How does a binder grip a hydrophobic patch bordered by charges of both signs? This site on a DUF3052 domain-containing protein from Streptosporangium poses that problem: its helix and strands set nonpolar side chains close to glutamates and arginines. All structures and binding effects described here are computed, not measured in a laboratory.

The target: MATKSVAQKLLIKPDTAVWSSDSSYLELIQPLPENVHQADVPDQAATALIFARNADSLRDILSAQEGRLGRPNALWVAYPKANRADINRESLATIMVEHGMRPIGQVSVDDTWSAMRFRTAD

The starting design, a 92-residue minibinder: MSRKKRIRKAFRRLRRRLKKKGISYDLAVLAIAKALKKKRGLGGNFVFAFLFMAGGADLDEFEENNEYEYTEKLYEAQEEAIELLKEKYGLN

Predicted structure:
């Protein structure tokens, strides 16, 4: 039996900011800790969440947020568990390494979504 | 020290040594992981597992019905990768 909520697995702390590439997906990680609020940009957040439906949308988000994804304490990319077209564990890790990021963790969000944690490569 | 721990230690040393030479560790590991996946006829999430372990993470995510065999093949490929990277970049 899991003893941690999804937000706890994602390392989201009370009194912090979260940035999301698509705030409509934040329902998937409820409930959030006390006094968590949304940041407008990822470099103002303790936790950044990218929701990657496919490789092209992921690449667009990475381009739009270039230079801003290294500041959060935790950077997660959520992706569908089903082996859909062009986004899965392998293609996600490959794309992120090509953009200068290293996979460092993975958690389950729900029956449909997983999230992989990244940090900037040195 | 276990096989997994020896492999992780070897990758940490490679990372430091490649950094001193100005070589991207992560791109080098990605390239060799792709090459060894093809060479050894490995499927599934091999490159992900390779990158994850080379980055210092724990690999408790393997498929159960292939977990032991996939773990052995992963470790063999990673040991080969360590030697190939040392040779390619003149590290011994």
């Amino acid at each position: 039996m899991a003893t941690k909520s999804v937000a706890q697995k994602l390392l989201i702390k009370p009194d912090t900011a979260v940035w999301s590439s698509d705030s409509s997906y934040l329902e998937l990680i409820q409930p959030l800790p006390e006094n968590v609020h949304q940041a407008d940009v990822p470099d103002q957040a303790a936790t950044a969440l990218i929701f990657a439906r496919n490789a092209d949308s992921l690449r667009d988000i990475l381009s739009a947020q270039e230079g801003r994804l290294g500041r959060p304490n935790a950077l997660w990319v959520a992706y569908p568990k089903a082996n859909r077209a062009d986004i899965n564990r392998e293609s996600l890790a490959t794309i992120m390494v090509e953009h200068g990021m290293r996979p460092i963790g993975q958690v389950s969000v729900d029956d449909t979504w997983s999230a992989m944690r990244f940090r900037t490569a040195d | 020290m276990s096989r997994k721990k020896r492999i992780r230690k070897a990758f940490r040393r490679l990372r430091r040594r490649l950094k001193k030479k100005g070589i991207s560790y992560d791109l080098a590991v990605l390239a060799i992981a792709k090459a060894l996946k093809k060479k050894r006829g490995l499927g599934g999430n091999f490159v992900f597992a390779f990158l994850f372990m080379a980055g210092g993470a724990d690999l408790d995510e393997f498929e159960e019905n292939n977990e032991y065999e996939y773990t052995e093949k992963l470790y063999e490929a990673q040991e080969e990768a360590i030697e190939l990277l040392k040779e390619k970049y003149g590290l011994n």

Each step makes one or more substitutions in the reference, meaning the best binder so far, and is compared with it.

## Step 1: position 15

True or false: would Arg15→Tyr cost the binder some binding? True, and the predicted loss is large. Arg15, in the binder's first helix, lies near the like charges of target Arg102 and Arg119, so replacing it looks attractive. Yet the tyrosine variant cannot be placed reliably on the target, and the old contacts do not explain why.

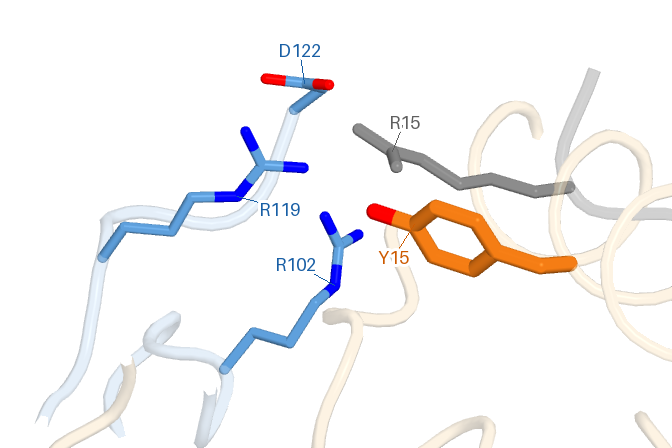
Arg15→Tyr is laid onto the earlier pose, with the old side chain gray, the new one orange, and target Arg102, Arg119 and Asp122 blue. Dashes in these pictures mark polar contacts in a single prediction; the description keeps to bonds found in a majority of the models.

## Step 2: positions 19, 27 and 34

Is binding gained or reduced with Lys19→Ile, Leu27→Lys and Lys34→Asn? Reduced, the prediction says. Binder positions 19 and 27 only graze the target before and after, while position 34, in the second helix, loses its salt bridge to target Glu98. That may matter, but this step cannot separate the substitutions.

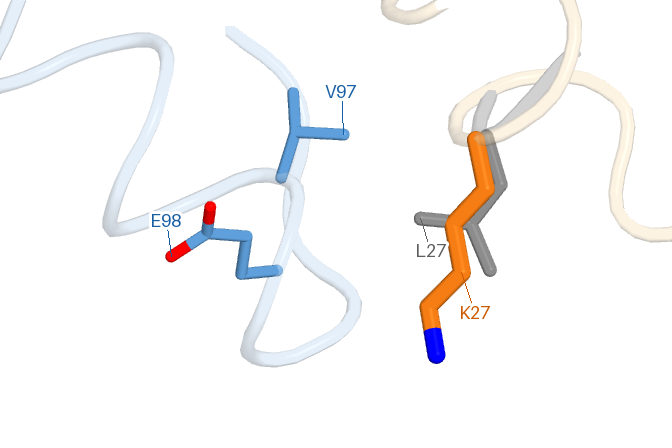
Leu27→Lys is shown with target Val97 and Glu98.

## Step 3: position 47

Val47→Ala makes a better binder: agree or disagree? Disagree; it is predicted to bind worse. Alanine, in the third helix, still rests against target Glu90, but the backbone hydrogen bonds from binder residues 46, 47 and 48 to that glutamate disappear. A branched side chain may help hold this backbone in position.

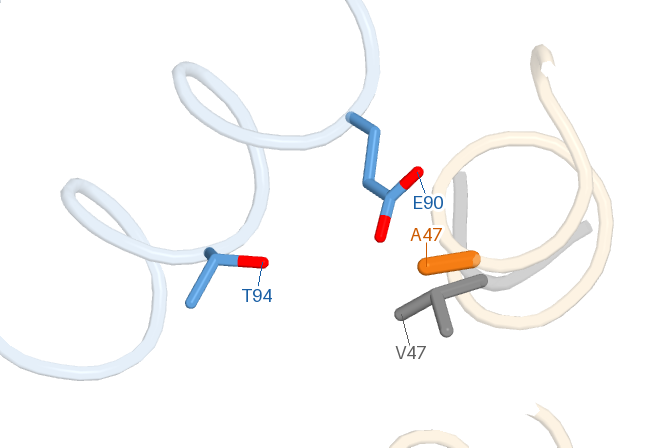
Val47→Ala is shown with target Glu90 and Thr94.

## Step 4: position 27

True or false: with Leu27→Lys alone, does the design bind less tightly than the reference? True, as modelled. Either side chain merely brushes target Val97 and Glu98, so the contacts offer no clear cause. Placing lysine near a glutamate evidently does not guarantee a salt bridge.

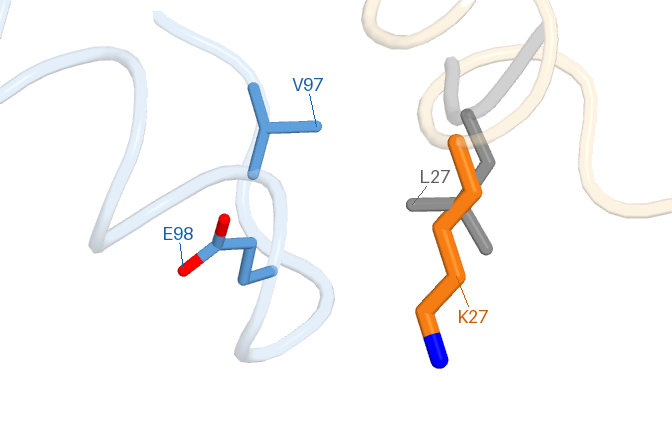
Leu27→Lys appears beside target Val97 and Glu98.

## Step 5: position 74

Would Leu74→Glu cost the binder some of its hold? No, it gains predicted binding and becomes the reference. Neither residue at this fourth-helix position keeps contact with the target. Binder Asn45 gains a hydrogen bond to target Arg89, so the benefit is presumably indirect.

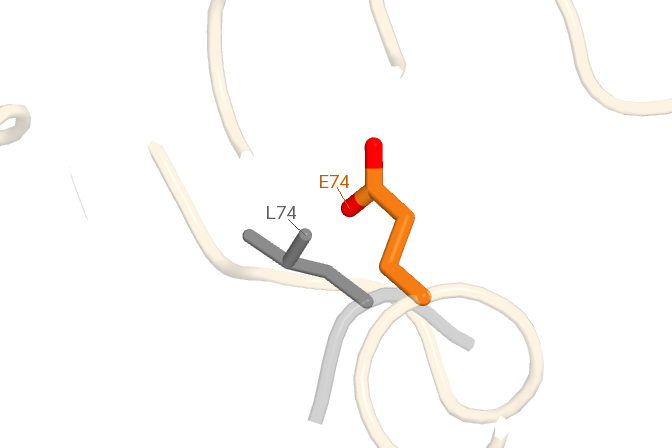
Leu74→Glu is shown with no target residue close enough to draw.

## Step 6: position 30

Does binding rise or fall with Leu30→Asn? It is predicted to fall. Leu30, in the binder's second helix, nestles against target Thr94 and Val97, which asparagine hardly reaches. The hydrogen bonds from binder Asn45 to target Arg89 and from binder Phe48 to target Glu90 also go. A small polar amide probably suits this largely nonpolar spot poorly.

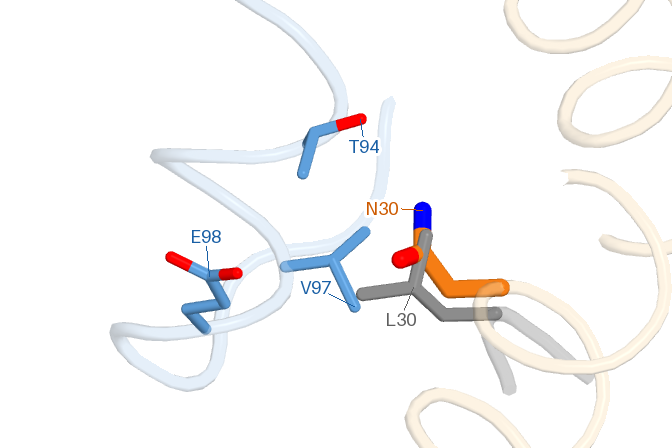
Leu30→Asn is shown with target Thr94, Val97 and Glu98.

## Step 7: positions 37 and 45

Lys37→His with Asn45→Gln improves on the reference: agree or disagree? Disagree; computed binding is far worse. Histidine, shorter and mostly uncharged, loses lysine's salt bridge to target Glu90, and glutamine in the following loop loses the hydrogen bond to target Arg89. The binder shifts, and its Leu30 loses its packing. Either substitution could be responsible.

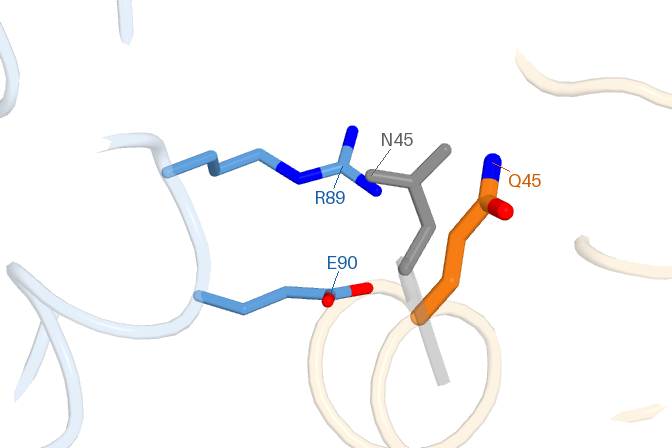
Asn45→Gln is shown with target Arg89 and Glu90.

## Step 8: positions 52 and 67

True or false: with Phe52→Leu and Glu67→Trp, is binding less tight? False; it is predicted to be tighter, and both substitutions enter the reference. Leucine, in the third helix, keeps contact with target Pro103 and Ile104 but gives up Gly105 and Met116. Tryptophan, in a loop, reaches target Arg89, where glutamate had no lasting partner.

The pose moves, bringing binder Leu27 against target Glu98 and letting binder Lys34 hydrogen-bond to target Thr94, although some backbone bonds to target Glu90 break. Neither substitution can take sole credit.

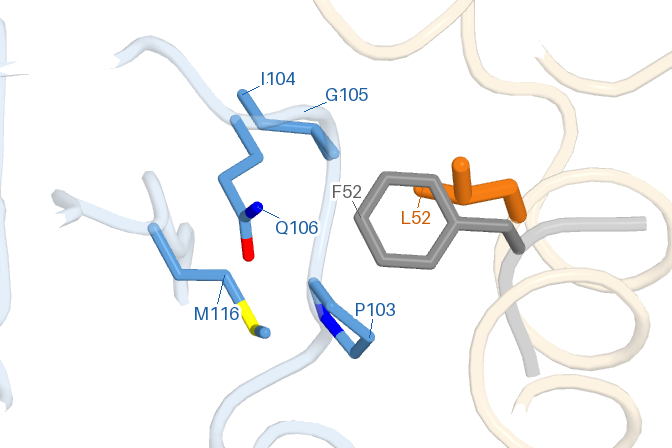
Phe52→Leu is shown with target Pro103, Ile104, Gly105, Gln106 and Met116.

## Step 9: position 30

Would Leu30→Phe cost the binder some binding? Yes, the computed loss is large. The ring still lies against target Thr94 and Val97, but the binder moves, parting its Leu27 from target Glu98 and its Lys34 from target Thr94. New contacts with target Ile104 and Gly105 apparently do not compensate. Size and shape seem to matter here as well as hydrophobicity.

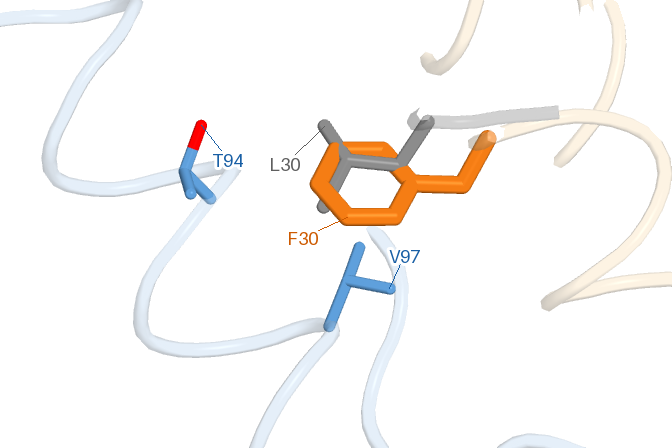
Leu30→Phe appears beside target Thr94 and Val97.

## Step 10: positions 4 and 47

Is binding gained or reduced with Lys4→Arg and Val47→Ile? Reduced, by prediction. Binder position 4 has no lasting target contact either way, and isoleucine meets target Glu90 as valine does. In the shifted pose, binder Lys34 trades target Thr94 for a salt bridge with Glu98, while binder Leu27 loses its packing on that glutamate. These mixed changes give no clear cause.

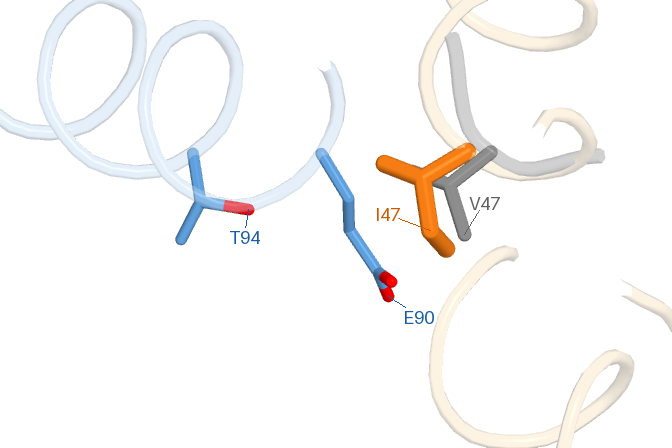
Val47→Ile is shown with target Glu90 and Thr94.

## Step 11: positions 19, 27 and 52

Lys19→Leu, Leu27→Arg and Leu52→Arg make a better binder: agree or disagree? Disagree; it is expected to bind far worse. Binder Leu19 settles against target Asp122, and binder Arg27 hydrogen-bonds to the backbone of target Glu98. However, position 52 leaves target Pro103 and Ile104, and binder Asp26 loses its salt bridge to target Arg102. Putting a charge at that nonpolar patch is a plausible cause, though it is not tested alone.

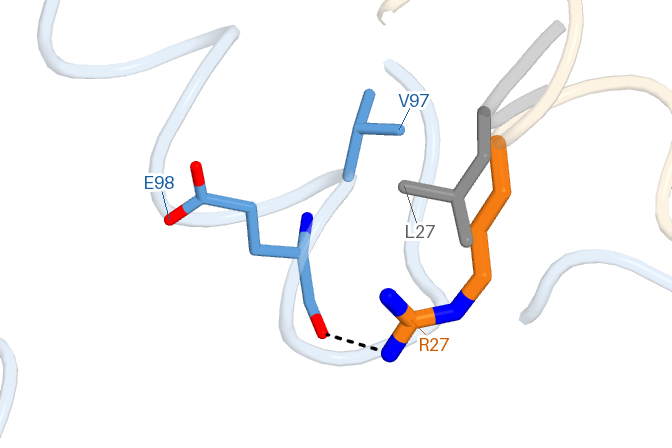
Leu27→Arg is shown with target Val97 and Glu98.

## Step 12: positions 47, 50 and 67

True or false: with Val47→Ile, Phe50→Val and Trp67→Glu, does the design bind less tightly? False; modelled binding is tighter, and this variant becomes the reference. Binder Ile47 regains a backbone hydrogen bond to target Glu90, while position 50 still makes no steady contact. As the pose shifts, position 67 leaves target Arg89. The glutamate forms a salt bridge with target Lys9, lies against Val107, and hydrogen-bonds to the backbones of Gln106 and Ser108 on the same target strand.

Glu67 is the binder's original residue, previously without a partner, and Ile47 also appears in the losing variant of step 10. The gain therefore seems to depend on the combination and its pose.

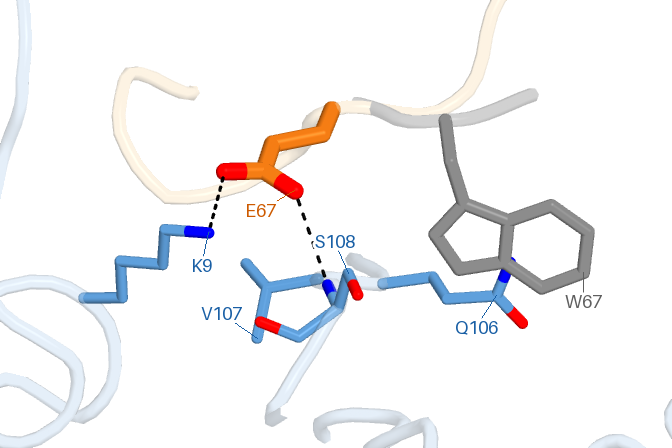
Trp67→Glu is shown with the old binder laid onto the new pose, beside target Lys9, Gln106, Val107 and Ser108.

## Step 13: positions 25, 26 and 30

Would Tyr25→Gln, Asp26→Arg and Leu30→Ser cost binding? Yes, the predicted loss is large, and no reliable pose emerges. In the reference, binder Tyr25 only skims target Arg102, whereas binder Asp26 forms a salt bridge with it. Reversing that charge may cause repulsion, and serine probably cannot cover target Thr94 and Val97 as leucine does. Their separate effects are unknown.

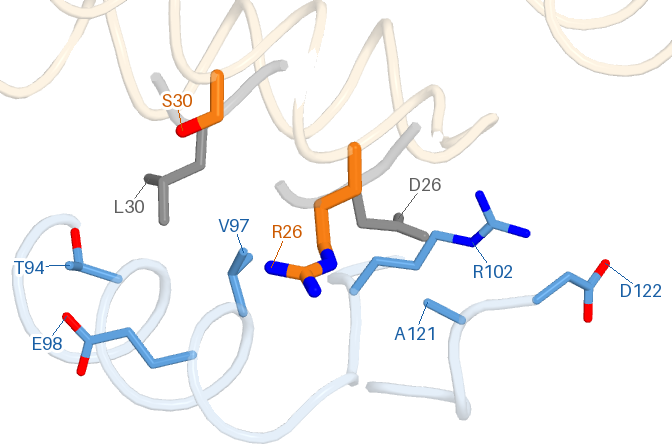
Asp26→Arg and Leu30→Ser are shown with target Thr94, Val97, Glu98, Arg102, Ala121 and Asp122.

## Step 14: positions 30 and 66

Does binding rise or fall with Leu30→Lys and Asn66→Ser? It falls steeply in the prediction. Lysine keeps target Thr94 and pairs with target Glu98, but abandons target Val97. In the loop, serine loses asparagine's contact with target Gly105 and its hydrogen bond to the backbone of target Gln106. The pose shifts, and the new salt bridge seems insufficient to offset these losses.

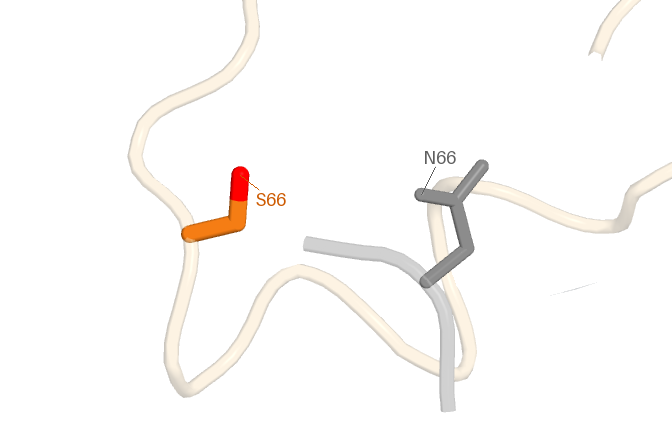
Asn66→Ser is shown with the old binder laid onto the new pose and no target residue near enough to draw.

## Step 15: positions 26, 45 and 65

Asp26→Trp, Asn45→Lys and Asn65→Gln improve on the reference: agree or disagree? Disagree; predicted binding is far weaker. Tryptophan still touches target Arg102 and Ala121 but cannot form the salt bridge. Lysine brings a like charge to target Arg89, and glutamine loses contact with target Leu11 and Trp76. Binder residues 46 to 48 also lose their backbone bonds to target Glu90. Any of these changes could contribute.

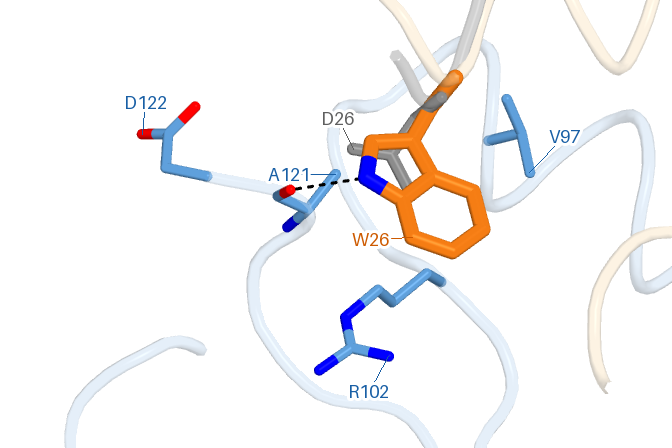
Asp26→Trp is shown with target Val97, Arg102, Ala121 and Asp122.

## Step 16: positions 65 and 68

True or false: with Asn65→Ser and Tyr68→Phe, is binding less tight? False; computed binding is roughly equal, and the reference stays. Serine keeps the loop against target Leu11 and Trp76 and adds a hydrogen bond to the backbone of target Lys9. Phenylalanine meets target Arg89 as tyrosine does, suggesting the hydroxyl is dispensable. Added contacts, including a salt bridge from binder Glu63 to target Lys13, bring no clear benefit.

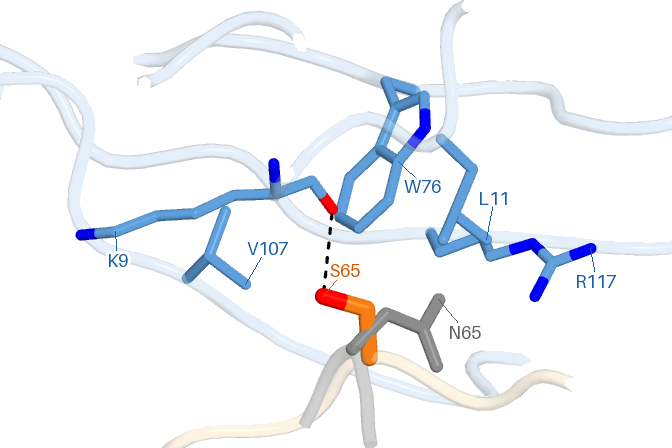
Asn65→Ser is shown with target Lys9, Leu11, Trp76, Val107 and Arg117.

## The resulting design

Which design is best overall? It is the one from step 12, predicted to bind far better than the start. It carries Val47→Ile, Phe50→Val, Phe52→Leu and Leu74→Glu, with position 67 back at glutamate.

Its sequence: MSRKKRIRKAFRRLRRRLKKKGISYDLAVLAIAKALKKKRGLGGNFIFAVLLMAGGADLDEFEENNEYEYTEKEYEAQEEAIELLKEKYGLN

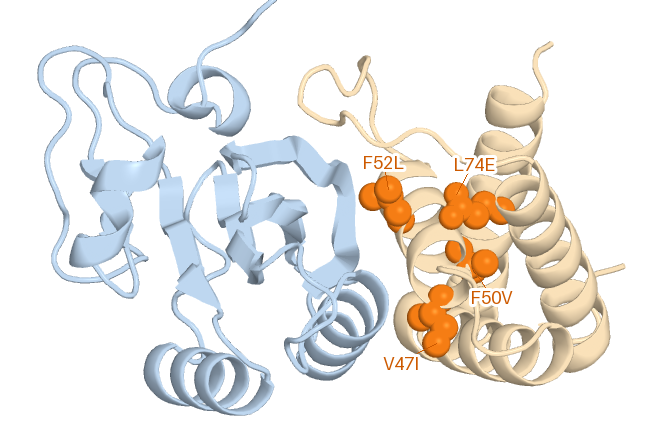
The whole final complex shows the target in pale blue and the binder in pale orange, with side chains that differ from the start as orange spheres.

What does this target want from a binder? The predictions favor a closely fitted nonpolar center: binder Leu30 on target Thr94 and Val97, Leu51 on target Ala93, Val97 and Pro103, and Leu52 on target Pro103 through Gly105. Binder Phe48 lies against target Arg89 and Met116, and a branched residue at 47 may help present the backbone to target Glu90.

Around that center they favor complementary charges: binder Asp26 and Asp58 for target Arg102, Lys34 for target Glu98, Lys37 for target Glu90, and Arg15 for target Asp122. In the best pose, the binder's Asn66 and Glu67 hydrogen-bond along the target strand, with Glu67 also pairing with target Lys9.

The predictions disfavor tyrosine at binder position 15, lysine at 27, asparagine or phenylalanine at 30, and alanine at 47. Less certainly, since these come in combinations, they argue against removing the charges at 26, 34 or 37, shortening Asn66, or adding positive charge at 30, 45 or 52.